# A minibinder on the strand and loops of orotate phosphoribosyltransferase

The surface covered by this 90-residue binder centered on an exposed strand of aromatic and aliphatic residues, with polar loops nearby. It belongs to orotate phosphoribosyltransferase from Bdellovibrionales. Structures and effects on binding all came from a predictive model, and none was measured.

Target sequence: MAMADTLIALGCVKFSPHEPFLYASGLKGPIYCDNRKILSHVAARELVAQLFTDMVKEWQSEGLEFDAVAGLATAGIPHATLLADRLKCPMIYIRSSAKEHGAKNQLEGDIKPGMRLLLIEDLVNQASSLEKACLAARQVETVPVGALAIVDYKMPQAIKILSNQGLVLKSLATFEDLVLAAERQQMFDQKAKDILMAWHNNPTQWSSDNSQRPT

Starting binder: LAHLTDDELIERARELLPELERTGLVDVYEKMRRFVEYVVDNEDDDDDDYNPVVNLRGVSPETVEIILQILALMRALRAQYAARRAARQQ

Predicted starting complex, target first:
Amino acid sequence: MAMADTLIALGCVKFSPHEPFLYASGLKGPIYCDNRKILSHVAARELVAQLFTDMVKEWQSEGLEFDAVAGLATAGIPHATLLADRLKCPMIYIRSSAKEHGAKNQLEGDIKPGMRLLLIEDLVNQASSLEKACLAARQVETVPVGALAIVDYKMPQAIKILSNQGLVLKSLATFEDLVLAAERQQMFDQKAKDILMAWHNNPTQWSSDNSQRPT
Amino acid sequence: LAHLTDDELIERARELLPELERTGLVDVYEKMRRFVEYVVDNEDDDDDDYNPVVNLRGVSPETVEIILQILALMRALRAQYAARRAARQQ
């Protein structure tokens, strides 16, 4: 809840249930989350680093073992760096795809076979970046053992993708957390909340139903 | 669009950007221009962090159509880049 309130206060999360956003996919949706502002706000950035640190320590008490944190490019890298500094542990990062010139691997850093990686991401919508990161890591014989995200929408397809990868994801805020925090701040009524939840349940159908603008 | 070459996809997107600029929606134009540049220049990178999100409030249907065409062209270009990467890894 503290993270969700902070993201709303910074303007990282915007709701538009009645006049949707257009995404790069061509789909429409009632929410926009852009966490890049966090880095420019010292208190918010420190909150992320502290909450990730607390989450890692609790998870370690439950048996999590890893050799390095791995930041997913691009927005995950700064948060992975701050976490690694607090934990005093190694860090690497993972590019979104392999480059053809110079470096062909997606993993950057001092990489060793068998290295266990805690993946760090900014926002998980469909989990395609995490899926690609897992595949890239395994290509060089490193081992994704878990993931952290600032925001996890917990979209049905993302849950399936993460299960197929055998990857446990923990997050500082979920889509439901964001909606509840915004509702407590009276940012929208129950009708708007129903729209948001309908989108979360089936975003493709929701987008199709909203292909024409409301008059 | 799957039958178009990279250069044809890029050219069509770049022909639409001036039309978008002429709408006077400076923030929308800058978002779309930066996105096109990013996709074109980064064949091996499809980082979702650079994907635009456009607020449609106050945007005419004609302008929405221009935006949709640019987005479709960039999706097709990324798909062609991804297919070549996959073929190289086999």

A long binder loop ran along target Phe21 to Ala24, with its acidic stretch reaching toward target Thr74, Ser96 and Ser97. The binder's third helix covered target Leu22. Each design was compared with its parent, the best design up to that point.

## The third helix and the long loop

With L71T, predicted binding was weaker. Binder Leu71 had rested against target Leu22 and Ala24, whereas threonine only grazed Ala24. The shorter, polar side chain probably covered this nonpolar patch poorly.

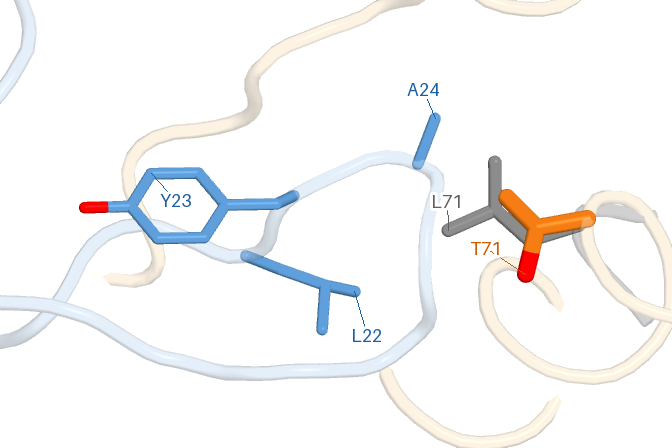
L71T beside target Leu22, Tyr23 and Ala24, with the old side chain gray, the new one orange and target residues blue. Throughout, dashed lines are the polar contacts of just the one model drawn; the description keeps to bonds found in a majority of the models.

D47N/V54I was computed to be favorable and became the parent. Binder Asn47 kept a hydrogen bond to target Thr74 but gave up the aspartate's other contacts, and binder Asp49 gained a bond to Thr74. Position 54 still paired with target Leu22 through its backbone. These contacts did not clearly explain the gain.

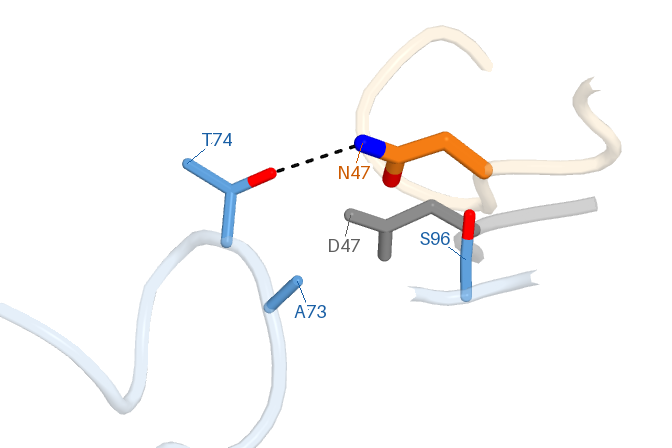
D47N near target Ala73, Thr74 and Ser96.

V53W/N55M was far less likely to bind, by the model, which could not place it reliably. Binder Val53 had nestled among target Phe21, Tyr23 and Tyr32, and binder Asn55 had lain against Phe21. Tryptophan may have been too large for that aromatic cluster, although the methionine could also have contributed.

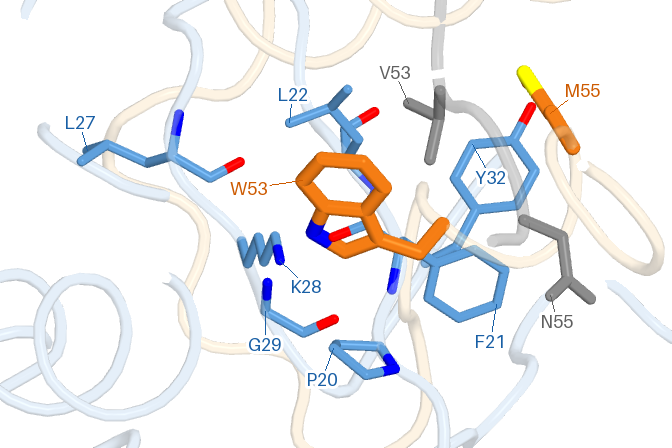
V53W/N55M laid onto the parent's pose, with target Pro20, Phe21, Leu22, Lys28 and Tyr32.

For F35L/L68Y, computed binding went down sharply. Binder position 35 had no consistent target contact before or after, while binder Tyr68 still touched target Leu22 and also reached Arg213. The acidic stretch rearranged its hydrogen bonds and lost a salt bridge to target Lys132. Either mutation might have disturbed the binder's own packing.

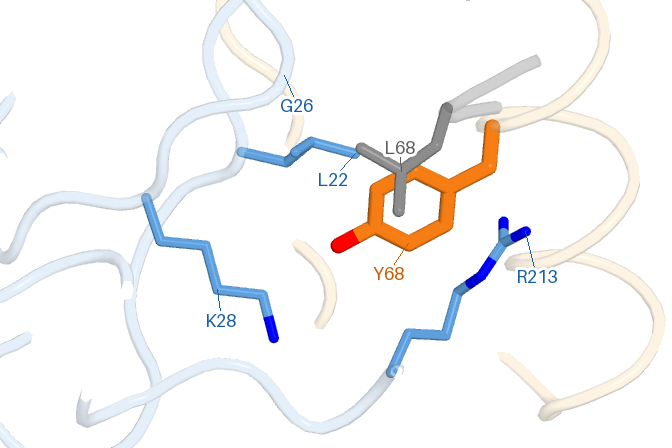
L68Y with target Leu22, Gly26, Lys28 and Arg213.

L56Y/R88Y was far inferior by the score, and its placement was uncertain. Binder Leu56 had fitted against target Leu22 and Lys28 while its backbone bonded to Pro20; binder Arg88 had only brushed target His101. Poor fit at the more engaged position 56 seemed the likelier cause.

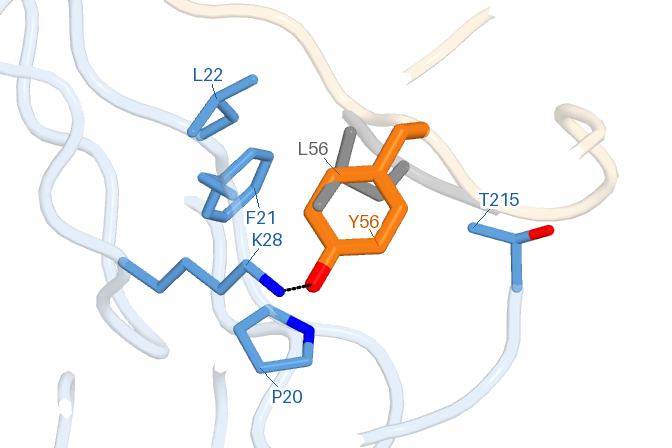
L56Y among target Pro20, Phe21, Leu22, Lys28 and Thr215.

Predicted binding was much weaker for V53L/R75Y, which had no dependable docking position. Leucine enlarged the side chain facing the target's aromatic cluster. Tyrosine removed the binder arginine that had donated hydrogen bonds to the backbone of target Ala24 and Ser25. Either change could have accounted for the drop.

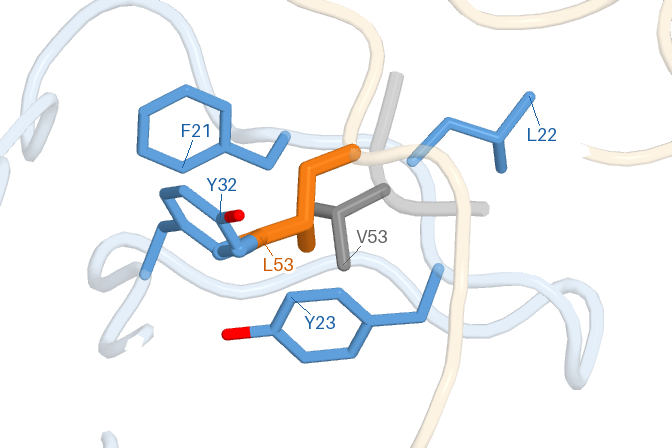
V53L facing target Phe21, Leu22, Tyr23 and Tyr32.

N51D/I54V left computed binding about level, and the parent was retained. Binder position 51 still leaned on target Ala24, and position 54 kept its backbone bond to target Leu22. Both side chains appeared to have some latitude.

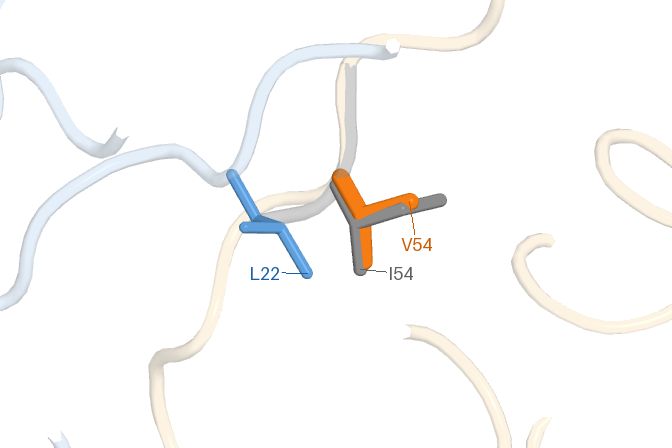
I54V next to target Leu22.

## The long loop and its flanks

D49Q/P52M was computed to be unfavorable. Binder Asp49 had hydrogen-bonded to target Thr74 and, through its backbone, to Arg36; glutamine merely skimmed target Asn125. Binder Met52 preserved proline's contacts with target Ala24, but binder Asn47 and Arg75 each lost a hydrogen bond. A short acidic side chain may have anchored position 49 better.

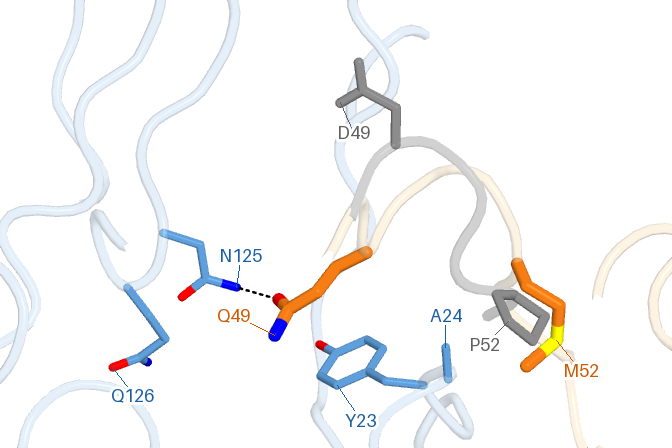
D49Q/P52M with target Tyr23, Ala24, Asn125 and Gln126, the old binder laid onto the new pose.

V59F/R88T made the design much less likely to bind, by the model, and no convincing complex emerged. Binder Val59 and Arg88 had hardly reached target Thr215 and His101, respectively, so the contacts offered little explanation.

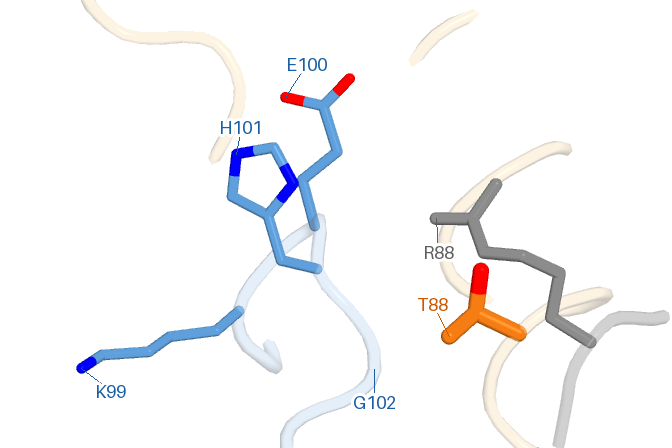
R88T near target Lys99, Glu100, His101 and Gly102.

Computed binding went down with D45T/D46G. Binder position 45 traded its hydrogen bond to target Ser96 for a backbone bond to Arg95, and Gly46 could not keep the salt bridge to target Lys132. Neighboring bonds to target Ser97 and Thr74 also disappeared, suggesting a loosened loop.

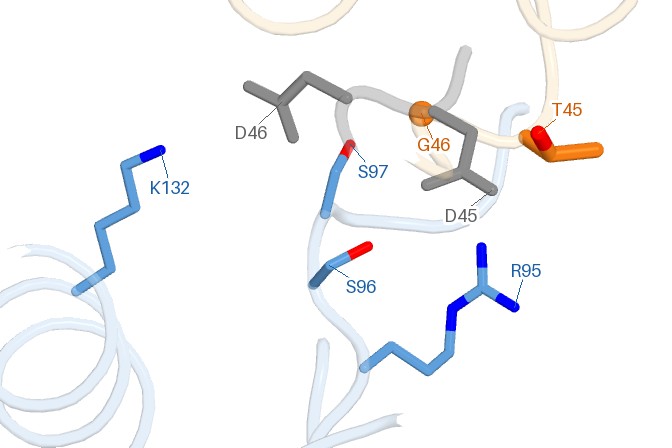
D45T/D46G with target Arg95, Ser96, Ser97 and Lys132.

R57G was superior by the score and was carried forward. It removed a salt bridge to target Glu19, and binder Asp46 also lost its bridge to target Lys132. However, binder Asn55 gained hydrogen bonds to target Ser16 and the Glu19 backbone. Glycine's small size and flexibility may have let the loop settle closer.

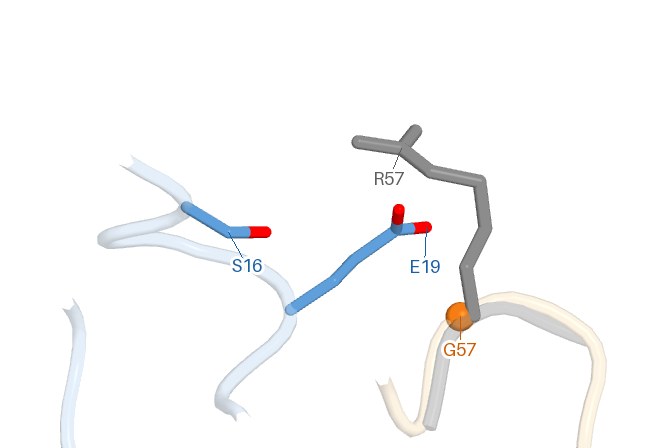
R57G beside target Ser16 and Glu19.

## Along the target strand

V53W/R88N was computed to be strongly unfavorable, with no trustworthy binding mode. Binder Arg88 had by now made a backbone bond to target His101, and Val53 still occupied the aromatic cluster. Crowding by tryptophan fitted the earlier results, but neither position was ever mutated alone.

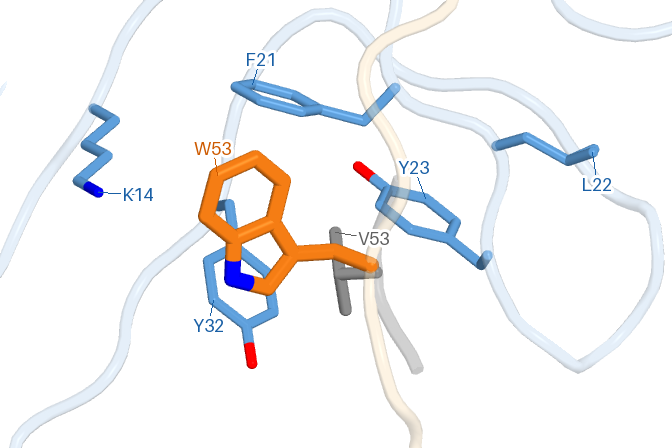
V53W with target Lys14, Phe21, Leu22, Tyr23 and Tyr32.

L71I was inferior by the score. Isoleucine kept the contacts with target Leu22 and Ala24, but binder Arg75 lost its bond to the Ala24 backbone. Isoleucine and threonine both branch close to the backbone, which may have suited this helical position less well than leucine's shape.

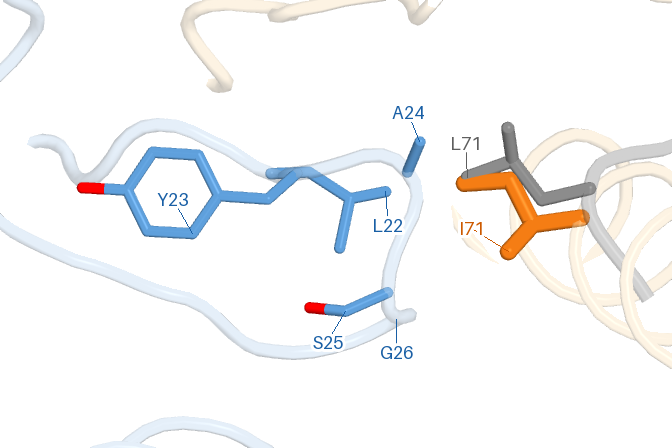
L71I over target Leu22 through Gly26.

With P52D/N55M, computed binding fell steeply and the binder's position became uncertain. Binder Pro52 had paired with the backbone of target Ala24 and probably stiffened the loop. Methionine could not reproduce asparagine's side-chain hydrogen bonds to target Ser16 and Glu19. Both losses were plausible causes.

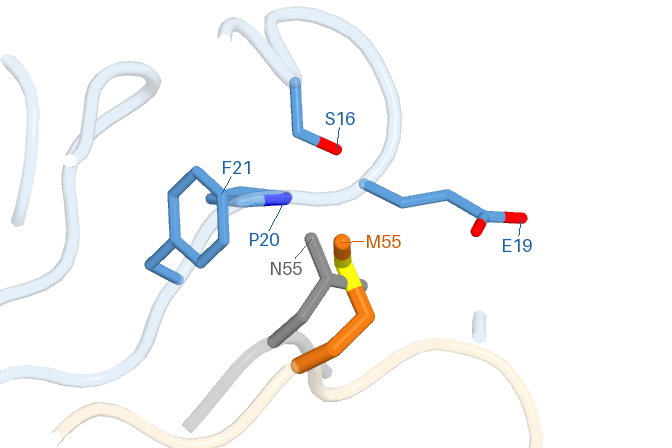
N55M against target Ser16, Glu19, Pro20 and Phe21.

N55H/I67L gave stronger predicted binding and replaced the parent. Binder His55 kept both hydrogen bonds and the contact with target Phe21, and added packing against Glu19. Binder Leu67 touched target Leu22 as isoleucine had. A polar ring seemed well suited to this mixed surface, though the leucine may have contributed too.

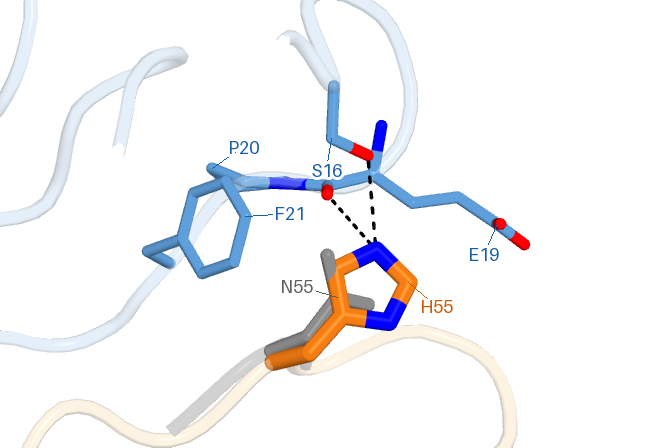
N55H with target Ser16, Glu19, Pro20 and Phe21.

N47Y/H55S was far less likely to bind, by the model. Binder Asn47 had by then only loosely approached target Thr74 and Ser96, and tyrosine lay against Ala24 instead. Binder Ser55 still touched target Phe21 but lost both hydrogen bonds, perhaps being too short. Binder Leu68 also left target Leu22.

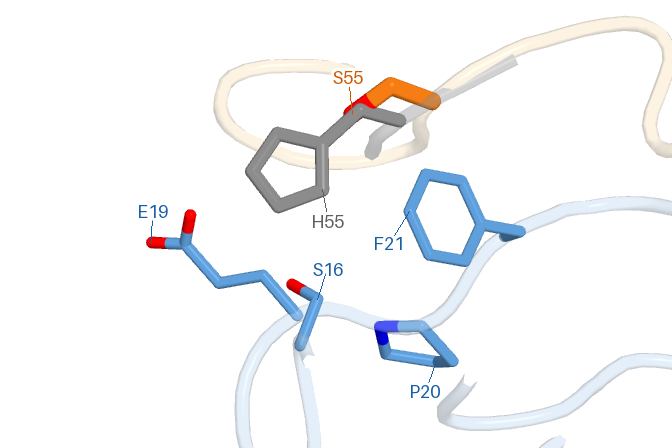
H55S near target Ser16, Glu19, Pro20 and Phe21.

For L56M, predicted binding was much weaker. Methionine kept leucine's contacts with target Pro20, Leu22 and Lys28 and added Phe21, yet the binder shifted on the target. Together with the tyrosine design, this suggested that position 56 needed leucine's compact, branched shape.

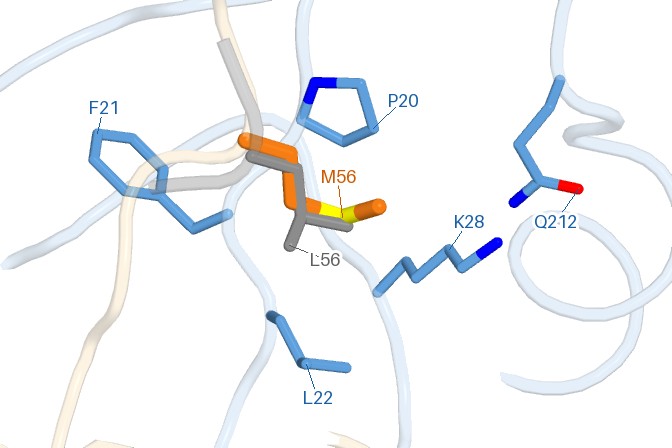
L56M among target Pro20, Phe21, Leu22, Lys28 and Gln212.

## The surface as a whole

The best design carried D47N/V54I/N55H/R57G/I67L. Its predicted binding was much stronger than that of the start, and its interface was modelled with confidence.

Final binder: LAHLTDDELIERARELLPELERTGLVDVYEKMRRFVEYVVDNEDDDNDDYNPVIHLGGVSPETVEILLQILALMRALRAQYAARRAARQQ

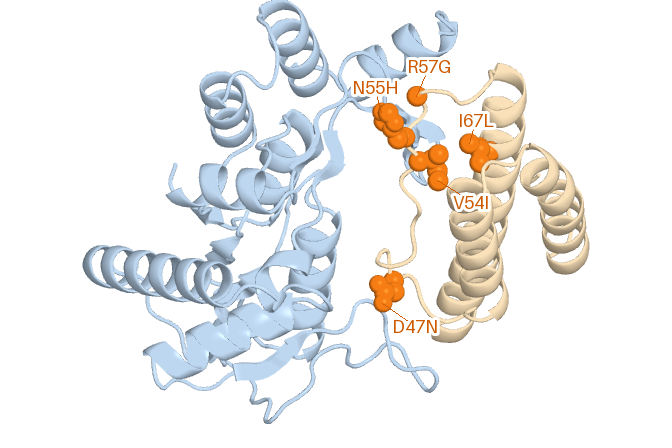
The whole final complex, with the target pale blue, the binder pale orange and side chains that differ from the start as orange spheres.

The predictions favored a binder loop whose backbone at positions 52, 54 and 56 paired with target Ala24, Leu22 and Pro20. Along it, they favored a small valine at 53 against target Phe21, Tyr23 and Tyr32, a hydrogen-bonding histidine or asparagine at 55, leucine at 56 and glycine at 57. On the third helix, leucines at 67, 68 and 71 covered target Leu22, and Arg75 bonded to the backbone of target Ala24 and Ser25. Binder Asp45 and Asp49 supplied hydrogen bonds to target Ser96 and Thr74.

The clearest things to avoid, by the model, were methionine at 56 and threonine or isoleucine at 71. Larger residues at 53 or 68, methionine or serine at 55, and replacements of Asp45, Asp46, Asp49, Pro52, Arg75 or Arg88 were also disfavored, though only in paired mutations. Overall, the predictions favored close fit and hydrogen bonding along the strand over added bulk or the salt bridge to target Glu19.